# Side-chain changes in an antibody Fv against thioredoxin

The target was thioredoxin from Buchnera aphidicola.

Target sequence: MKKNFKNLTDENFKKYILNSKKNYILVDFWASWCAPCQALSLVLEDIYNEYKKKLKIVKVDIEKNSKTVLKYSIQSIPTLILFKNNKILDKNVGSSTKEKLKLFLNQHIK

Starting Fv, numbered sequentially along each chain: VH: QVQLVQSGAEVKKPGASVKVSCKAFGYTFTDHHMHWVRQAPGQGLEWVGWIDPYEGVTNYAQKFQGRVTMTRDTSISTAYMELSRLRSDDTAVYYCARLAATYRAFDIWGQGTMVTVSS VL: DIQMTQSPSSVSASVGDRVTIACRASESGYSQRNWYQQRPGKAPQLLIYAASSLASGVPSRFSGSGSGTDFTLTINSLQPEDFATYYCQQSGVLTFTFGGGTKLEIK

All structures and effects on binding reported here came from computation, not from experiment.

1. The first change was R to Y at heavy-chain position 104, in CDR-H3, where arginine lay against target W33 and formed a salt bridge with target E63. The variant was predicted to bind worse than the parent sequence (the best design so far, here the starting Fv) and was set aside. Tyrosine touched both residues, but the salt bridge was gone, as was a contact between light-chain Y30 and target I77. Packing alone probably served the acidic E63 poorly.

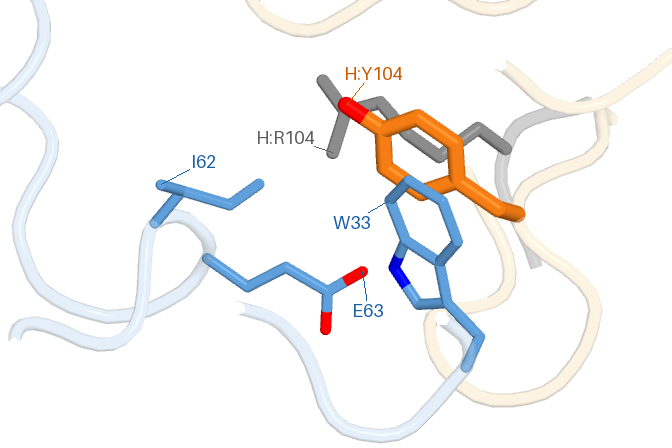
R to Y at heavy-chain position 104, with the old side chain in gray, the new one in orange and target W33, I62 and E63 in blue. Each close-up shows one of several predicted models, with close polar atoms joined by dashes; the description keeps to bonds found in a majority of the models.

2. The change of A to R at heavy-chain position 101, in CDR-H3, replaced a residue with no consistent target contact. Computed binding improved, and this variant became the parent sequence. Arginine only grazed target E63, while heavy-chain D52 gained packing against target S66. A positive charge near E63 may have helped, although so light a contact left the cause uncertain.

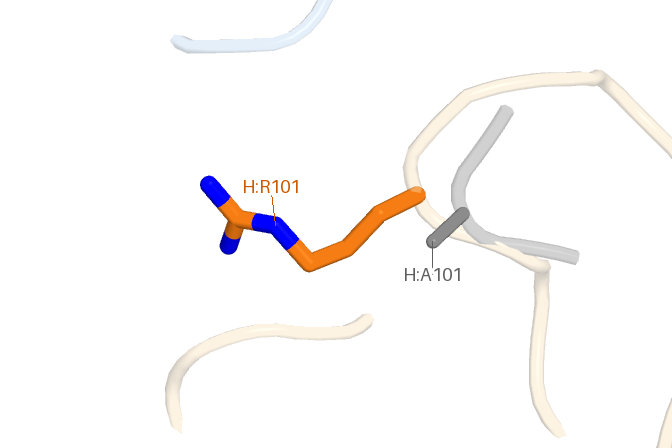
A to R at heavy-chain position 101, with no target residue near enough to be drawn.

3. In CDR-H2, D to N at heavy-chain position 52 altered a residue that both hydrogen-bonded to target S66 and packed against it. The predicted effect on binding was unfavorable, and aspartate was retained. Asparagine kept the hydrogen bond but lost the packing, suggesting that the charged carboxylate held the serine more closely than a neutral amide could.

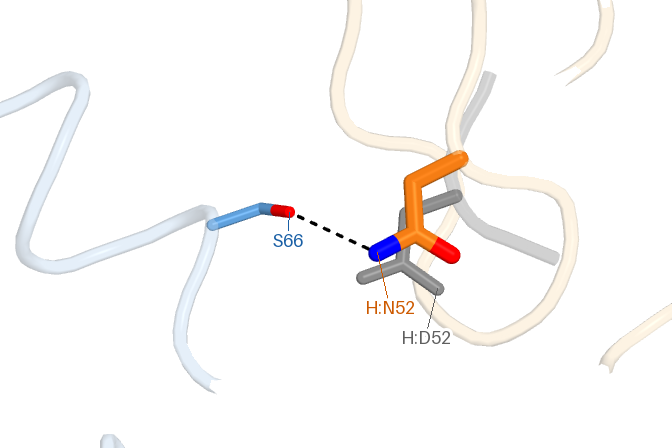
D to N at heavy-chain position 52, beside target S66.

4. The next variant carried N to E at heavy-chain position 59, a CDR-H2 site that rested on target L70. It was predicted to bind less well and was dropped. Glutamate touched the same leucine, so the contacts did not explain the loss. Placing a charge beside a hydrophobic side chain may have been costly.

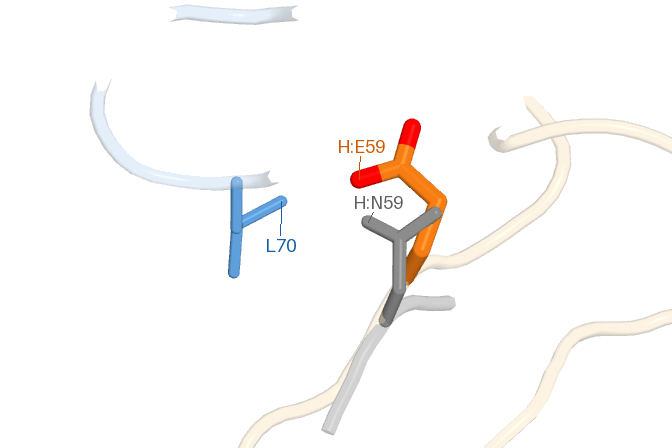
N to E at heavy-chain position 59, beside target L70.

5. In CDR-L3, V to Y at light-chain position 93 replaced a valine nestled among target I62, I74, Q75, S76 and I77. Modelled binding weakened greatly, and valine stayed. Tyrosine packed against target I62 and V69 and hydrogen-bonded to the I62 backbone and to S66, while light-chain L94 picked up target Q75. However, position 93 lost the whole target stretch from I74 to I77. The ring was probably too large for the valine's niche, and its new bonds did not compensate.

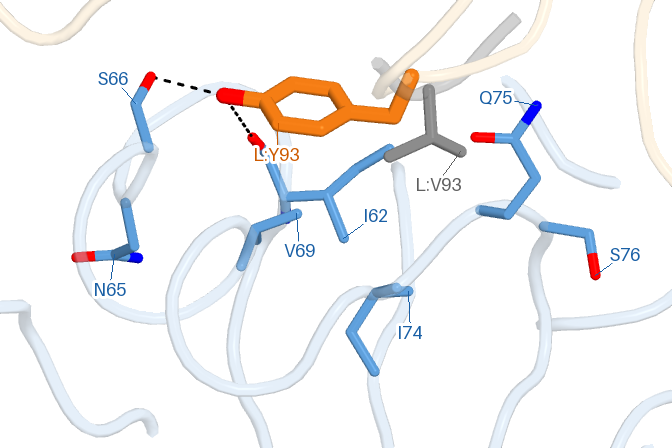
V to Y at light-chain position 93, among target residues including I62, S66, V69 and I74.

6. The neighboring change, L to Y at light-chain position 94, removed a leucine that contacted target V69, L70, S73 and I74. The expected effect on binding was strongly unfavorable, and the parent sequence stood. Tyrosine could not be placed reliably. This largely hydrophobic patch at the end of a helix may have accommodated leucine better than a bulky ring with a polar tip.

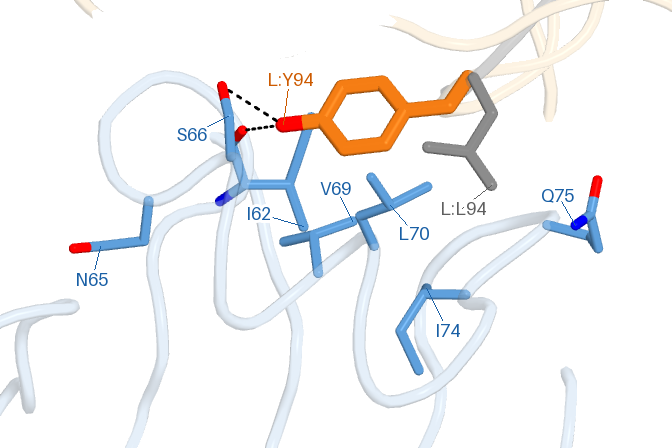
L to Y at light-chain position 94, with target residues including V69, L70, I74 and Q75.

7. In CDR-H2, E to S at heavy-chain position 55 removed a glutamate that touched target D10 and K67 and lay near the like charges of target D10 and E11. The variant was predicted to bind about as well as the parent sequence and was not kept. Serine made no lasting contact, so relief from repulsion may have been offset by lost packing.

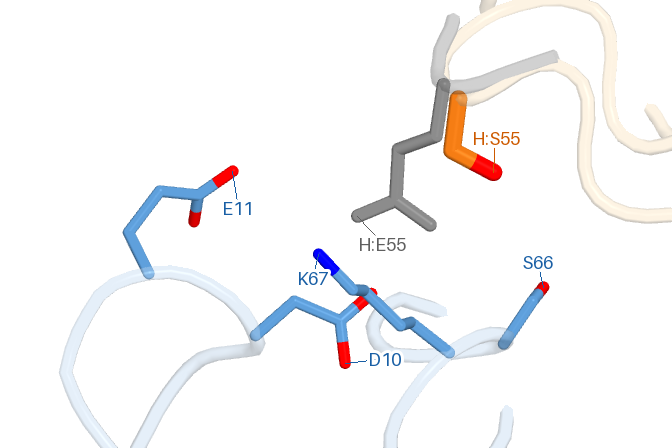
E to S at heavy-chain position 55, with target D10, E11, S66 and K67.

8. The change of V to L at heavy-chain position 57 lengthened a CDR-H2 side chain that leaned on target K67 and L70. Computed binding weakened, and valine was retained. Leucine kept both contacts and also reached target S66, but heavy-chain W50 and D52 lost their packing on that serine, and D52 lost its hydrogen bond. The larger residue apparently crowded out its neighbors.

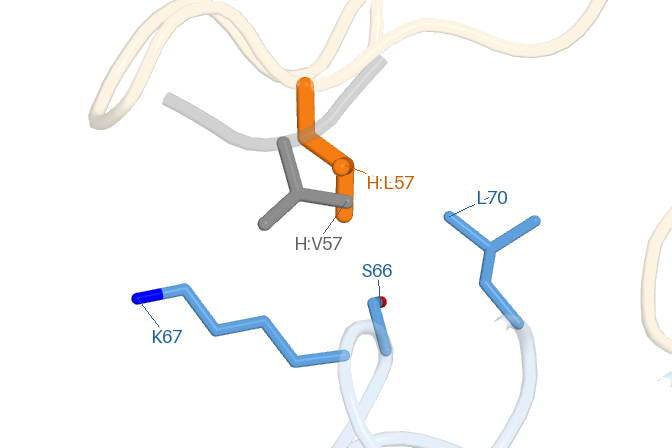
V to L at heavy-chain position 57, with target S66, K67 and L70.

9. The change of R to K at heavy-chain position 104 again replaced the arginine that touched target W33 and paired with target E63. Its predicted effect on binding was severely unfavorable, and it was discarded. Lysine had no dependable position in the structure. Positive charge alone was evidently insufficient, perhaps because lysine lacked the flat, hydrogen-bonding group with which arginine could engage both partners.

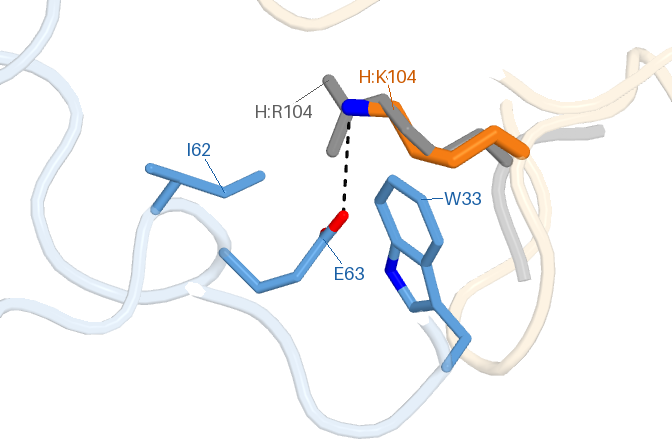
R to K at heavy-chain position 104, with target W33, I62 and E63.

10. In CDR-H1, H to G at heavy-chain position 33 removed a side chain that hydrogen-bonded to target S66. The variant was expected to bind worse and was not carried forward. Glycine made no persistent contact, and heavy-chain W50 also lost touch with S66. Light-chain V93 gained a backbone-to-backbone hydrogen bond with target Q75, and heavy-chain E55 no longer lay close to target E11, but the losses at S66 probably mattered more.

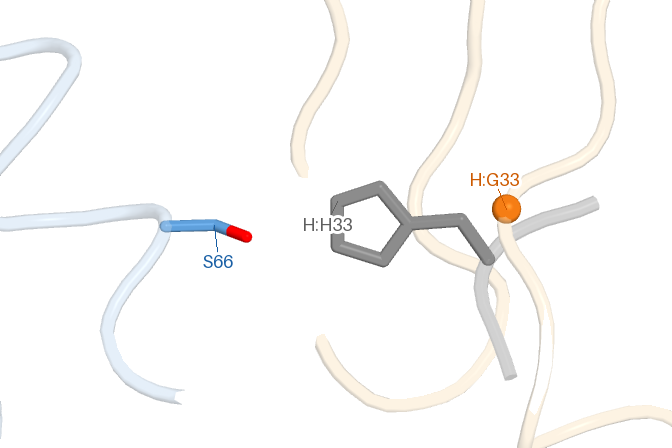
H to G at heavy-chain position 33, beside target S66.

11. In CDR-L1, Y to S at light-chain position 30 replaced a tyrosine that covered target W33, C34 and P36 and hydrogen-bonded to the W33 backbone. Modelled binding was essentially unchanged, and tyrosine stayed. Serine bonded instead to the backbone of target I77. Elsewhere, light-chain L94 lost target V69, and heavy-chain R101 came near the like charge of target K64. The new bond may have balanced these costs.

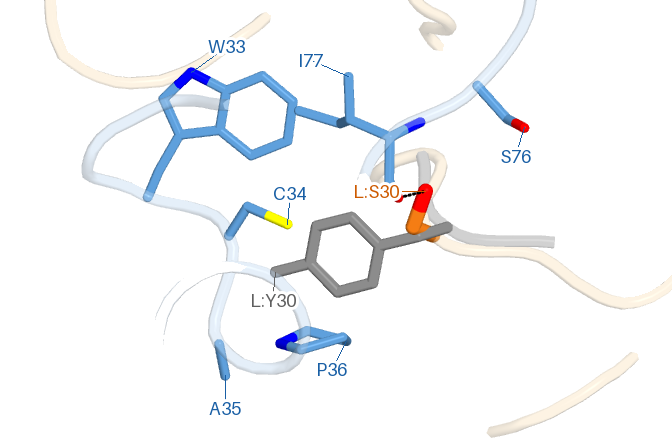
Y to S at light-chain position 30, with target residues including W33, C34, P36 and I77.

12. The change of W to Q at heavy-chain position 50, in CDR-H2, replaced a tryptophan lying against target S66. The computed effect on binding was unfavorable, and the parent sequence was retained. Glutamine made no regular contact with the target, probably because it could not fill the space left by the broad indole ring.

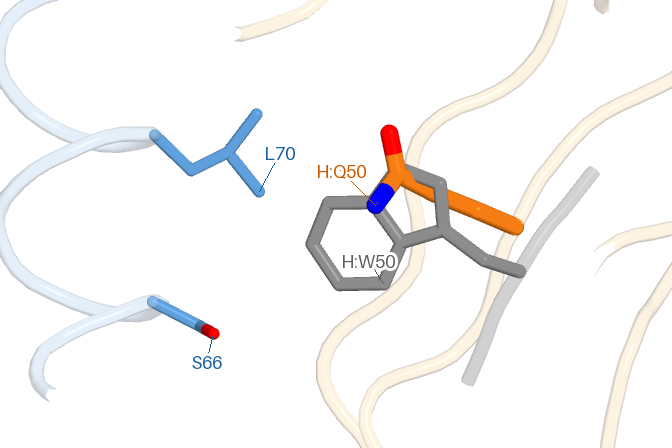
W to Q at heavy-chain position 50, with target S66 and L70.

13. The change of R to H at heavy-chain position 104 put an imidazole ring where arginine had met target W33 and formed its salt bridge with target E63. The variant was predicted to bind better and became the parent sequence. Histidine kept the W33 packing and hydrogen-bonded to E63, and heavy-chain R101 now settled against E63 too. Unlike tyrosine or lysine, this compact ring seemed to supply both a flat face and a well-placed polar contact, perhaps also leaving room for R101.

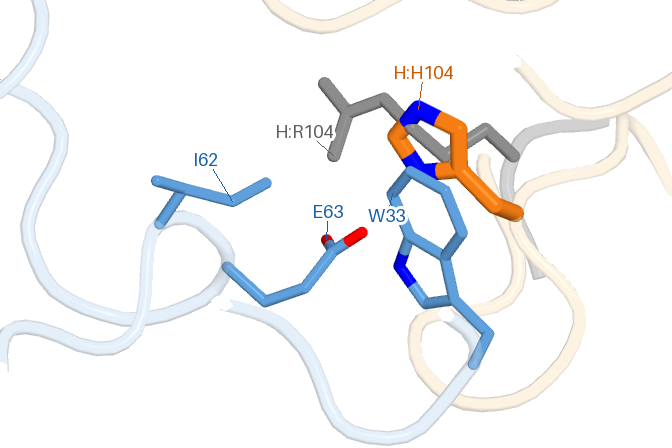
R to H at heavy-chain position 104, with target W33, I62 and E63.

14. In CDR-L3, L to N at light-chain position 94 substituted a polar residue of similar size for the leucine touching target V69, L70, S73 and I74. Predicted binding fell sharply, and leucine stayed. Asparagine hydrogen-bonded to the I74 backbone but lost the packing, and heavy-chain V57 lost target L70. Together with the tyrosine variant, this suggested that the site needed a nonpolar side chain of moderate size.

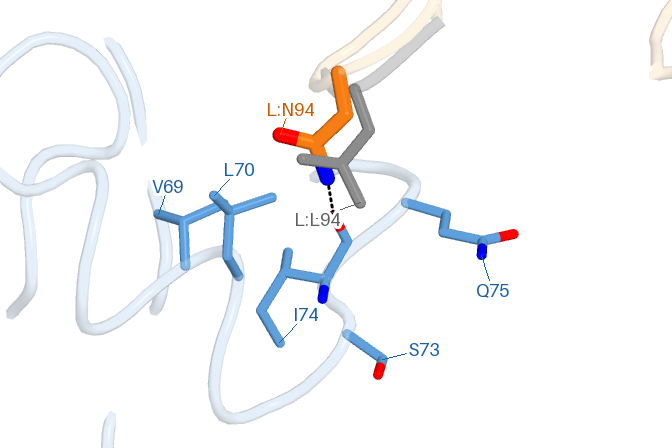
L to N at light-chain position 94, with target V69, L70, S73, I74 and Q75.

15. The change of H to R at heavy-chain position 33 replaced the CDR-H1 histidine that hydrogen-bonded to target S66. The modelled effect on binding was favorable, and the variant became the parent sequence. Arginine preserved that bond and added one to the backbone of target I62, while heavy-chain H104 gained packing on target E63. Its length probably let it bridge two partners, where histidine reached only the serine and glycine neither.

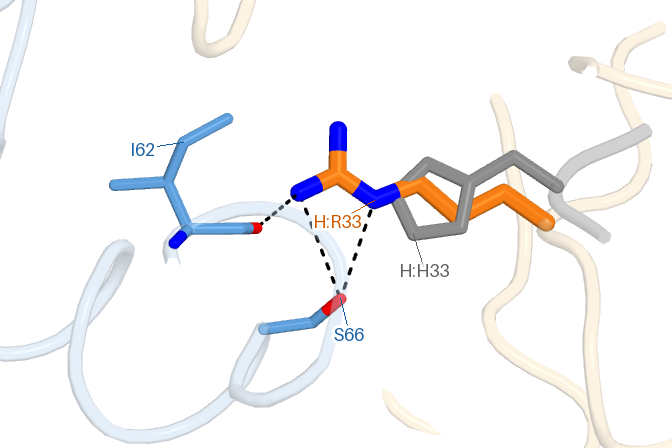
H to R at heavy-chain position 33, with target I62 and S66.

16. In CDR-L1, G to V at light-chain position 29 added a side chain where there had been no stable target contact. The variant was predicted to bind about the same and was not adopted. Valine merely brushed target S76, and heavy-chain E55 gained contact with target K67. The position was probably too peripheral for valine to contribute much.

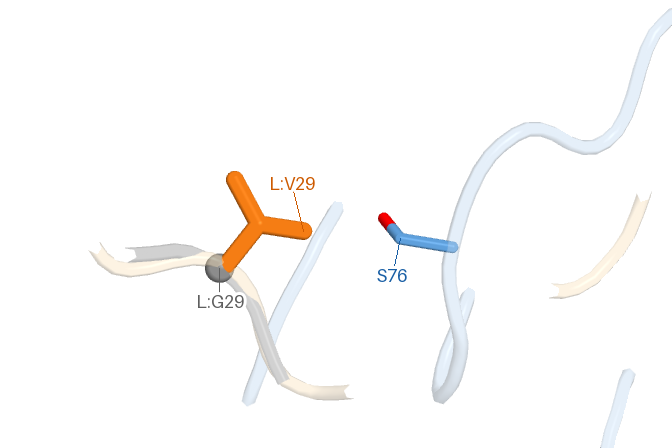
G to V at light-chain position 29, beside target S76.

The best design overall was variant 15, which combined three heavy-chain changes: H to R at position 33, A to R at position 101 and R to H at position 104. It was predicted to bind far better than the starting Fv, and its interface was modelled with confidence.

Final sequence: VH: QVQLVQSGAEVKKPGASVKVSCKAFGYTFTDHRMHWVRQAPGQGLEWVGWIDPYEGVTNYAQKFQGRVTMTRDTSISTAYMELSRLRSDDTAVYYCARLARTYHAFDIWGQGTMVTVSS VL: DIQMTQSPSSVSASVGDRVTIACRASESGYSQRNWYQQRPGKAPQLLIYAASSLASGVPSRFSGSGSGTDFTLTINSLQPEDFATYYCQQSGVLTFTFGGGTKLEIK

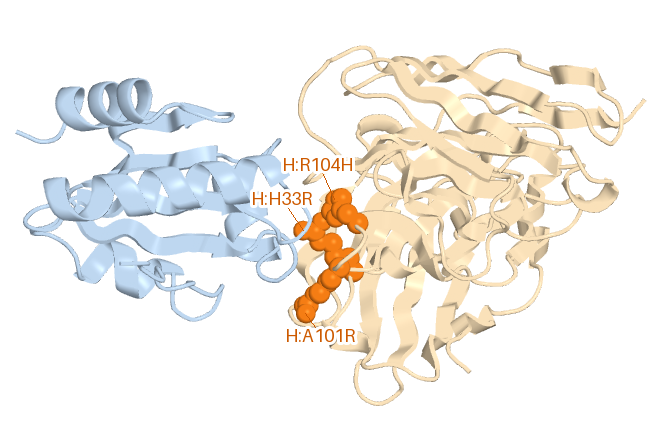
The whole final complex, with the target in pale blue, the binder in pale orange and the side chains that differ from the start as orange spheres.

Against this target, the predictions favored modestly sized aliphatic residues in CDR-L3: light-chain V93 against target I62 and I74 to I77, and light-chain L94 against the patch around target V69 and L70. Around target S66, they favored a long hydrogen-bond donor at heavy-chain position 33, supported by the broad ring of heavy-chain W50 and the carboxylate of heavy-chain D52. At target W33 and E63, they preferred a flat, hydrogen-bonding side chain at heavy-chain position 104, with histidine ranking best alongside heavy-chain R101. Heavy-chain position 55 and light-chain positions 29 and 30 tolerated the changes tried.

The predictions weighed most heavily against tyrosine at light-chain position 93 or 94, asparagine at light-chain position 94 and lysine at heavy-chain position 104. On the heavy chain, they also disfavored glycine at 33, extra bulk at 57, glutamate at 59 and tyrosine at 104. New hydrogen bonds accompanied better predicted binding only where the existing packing was preserved.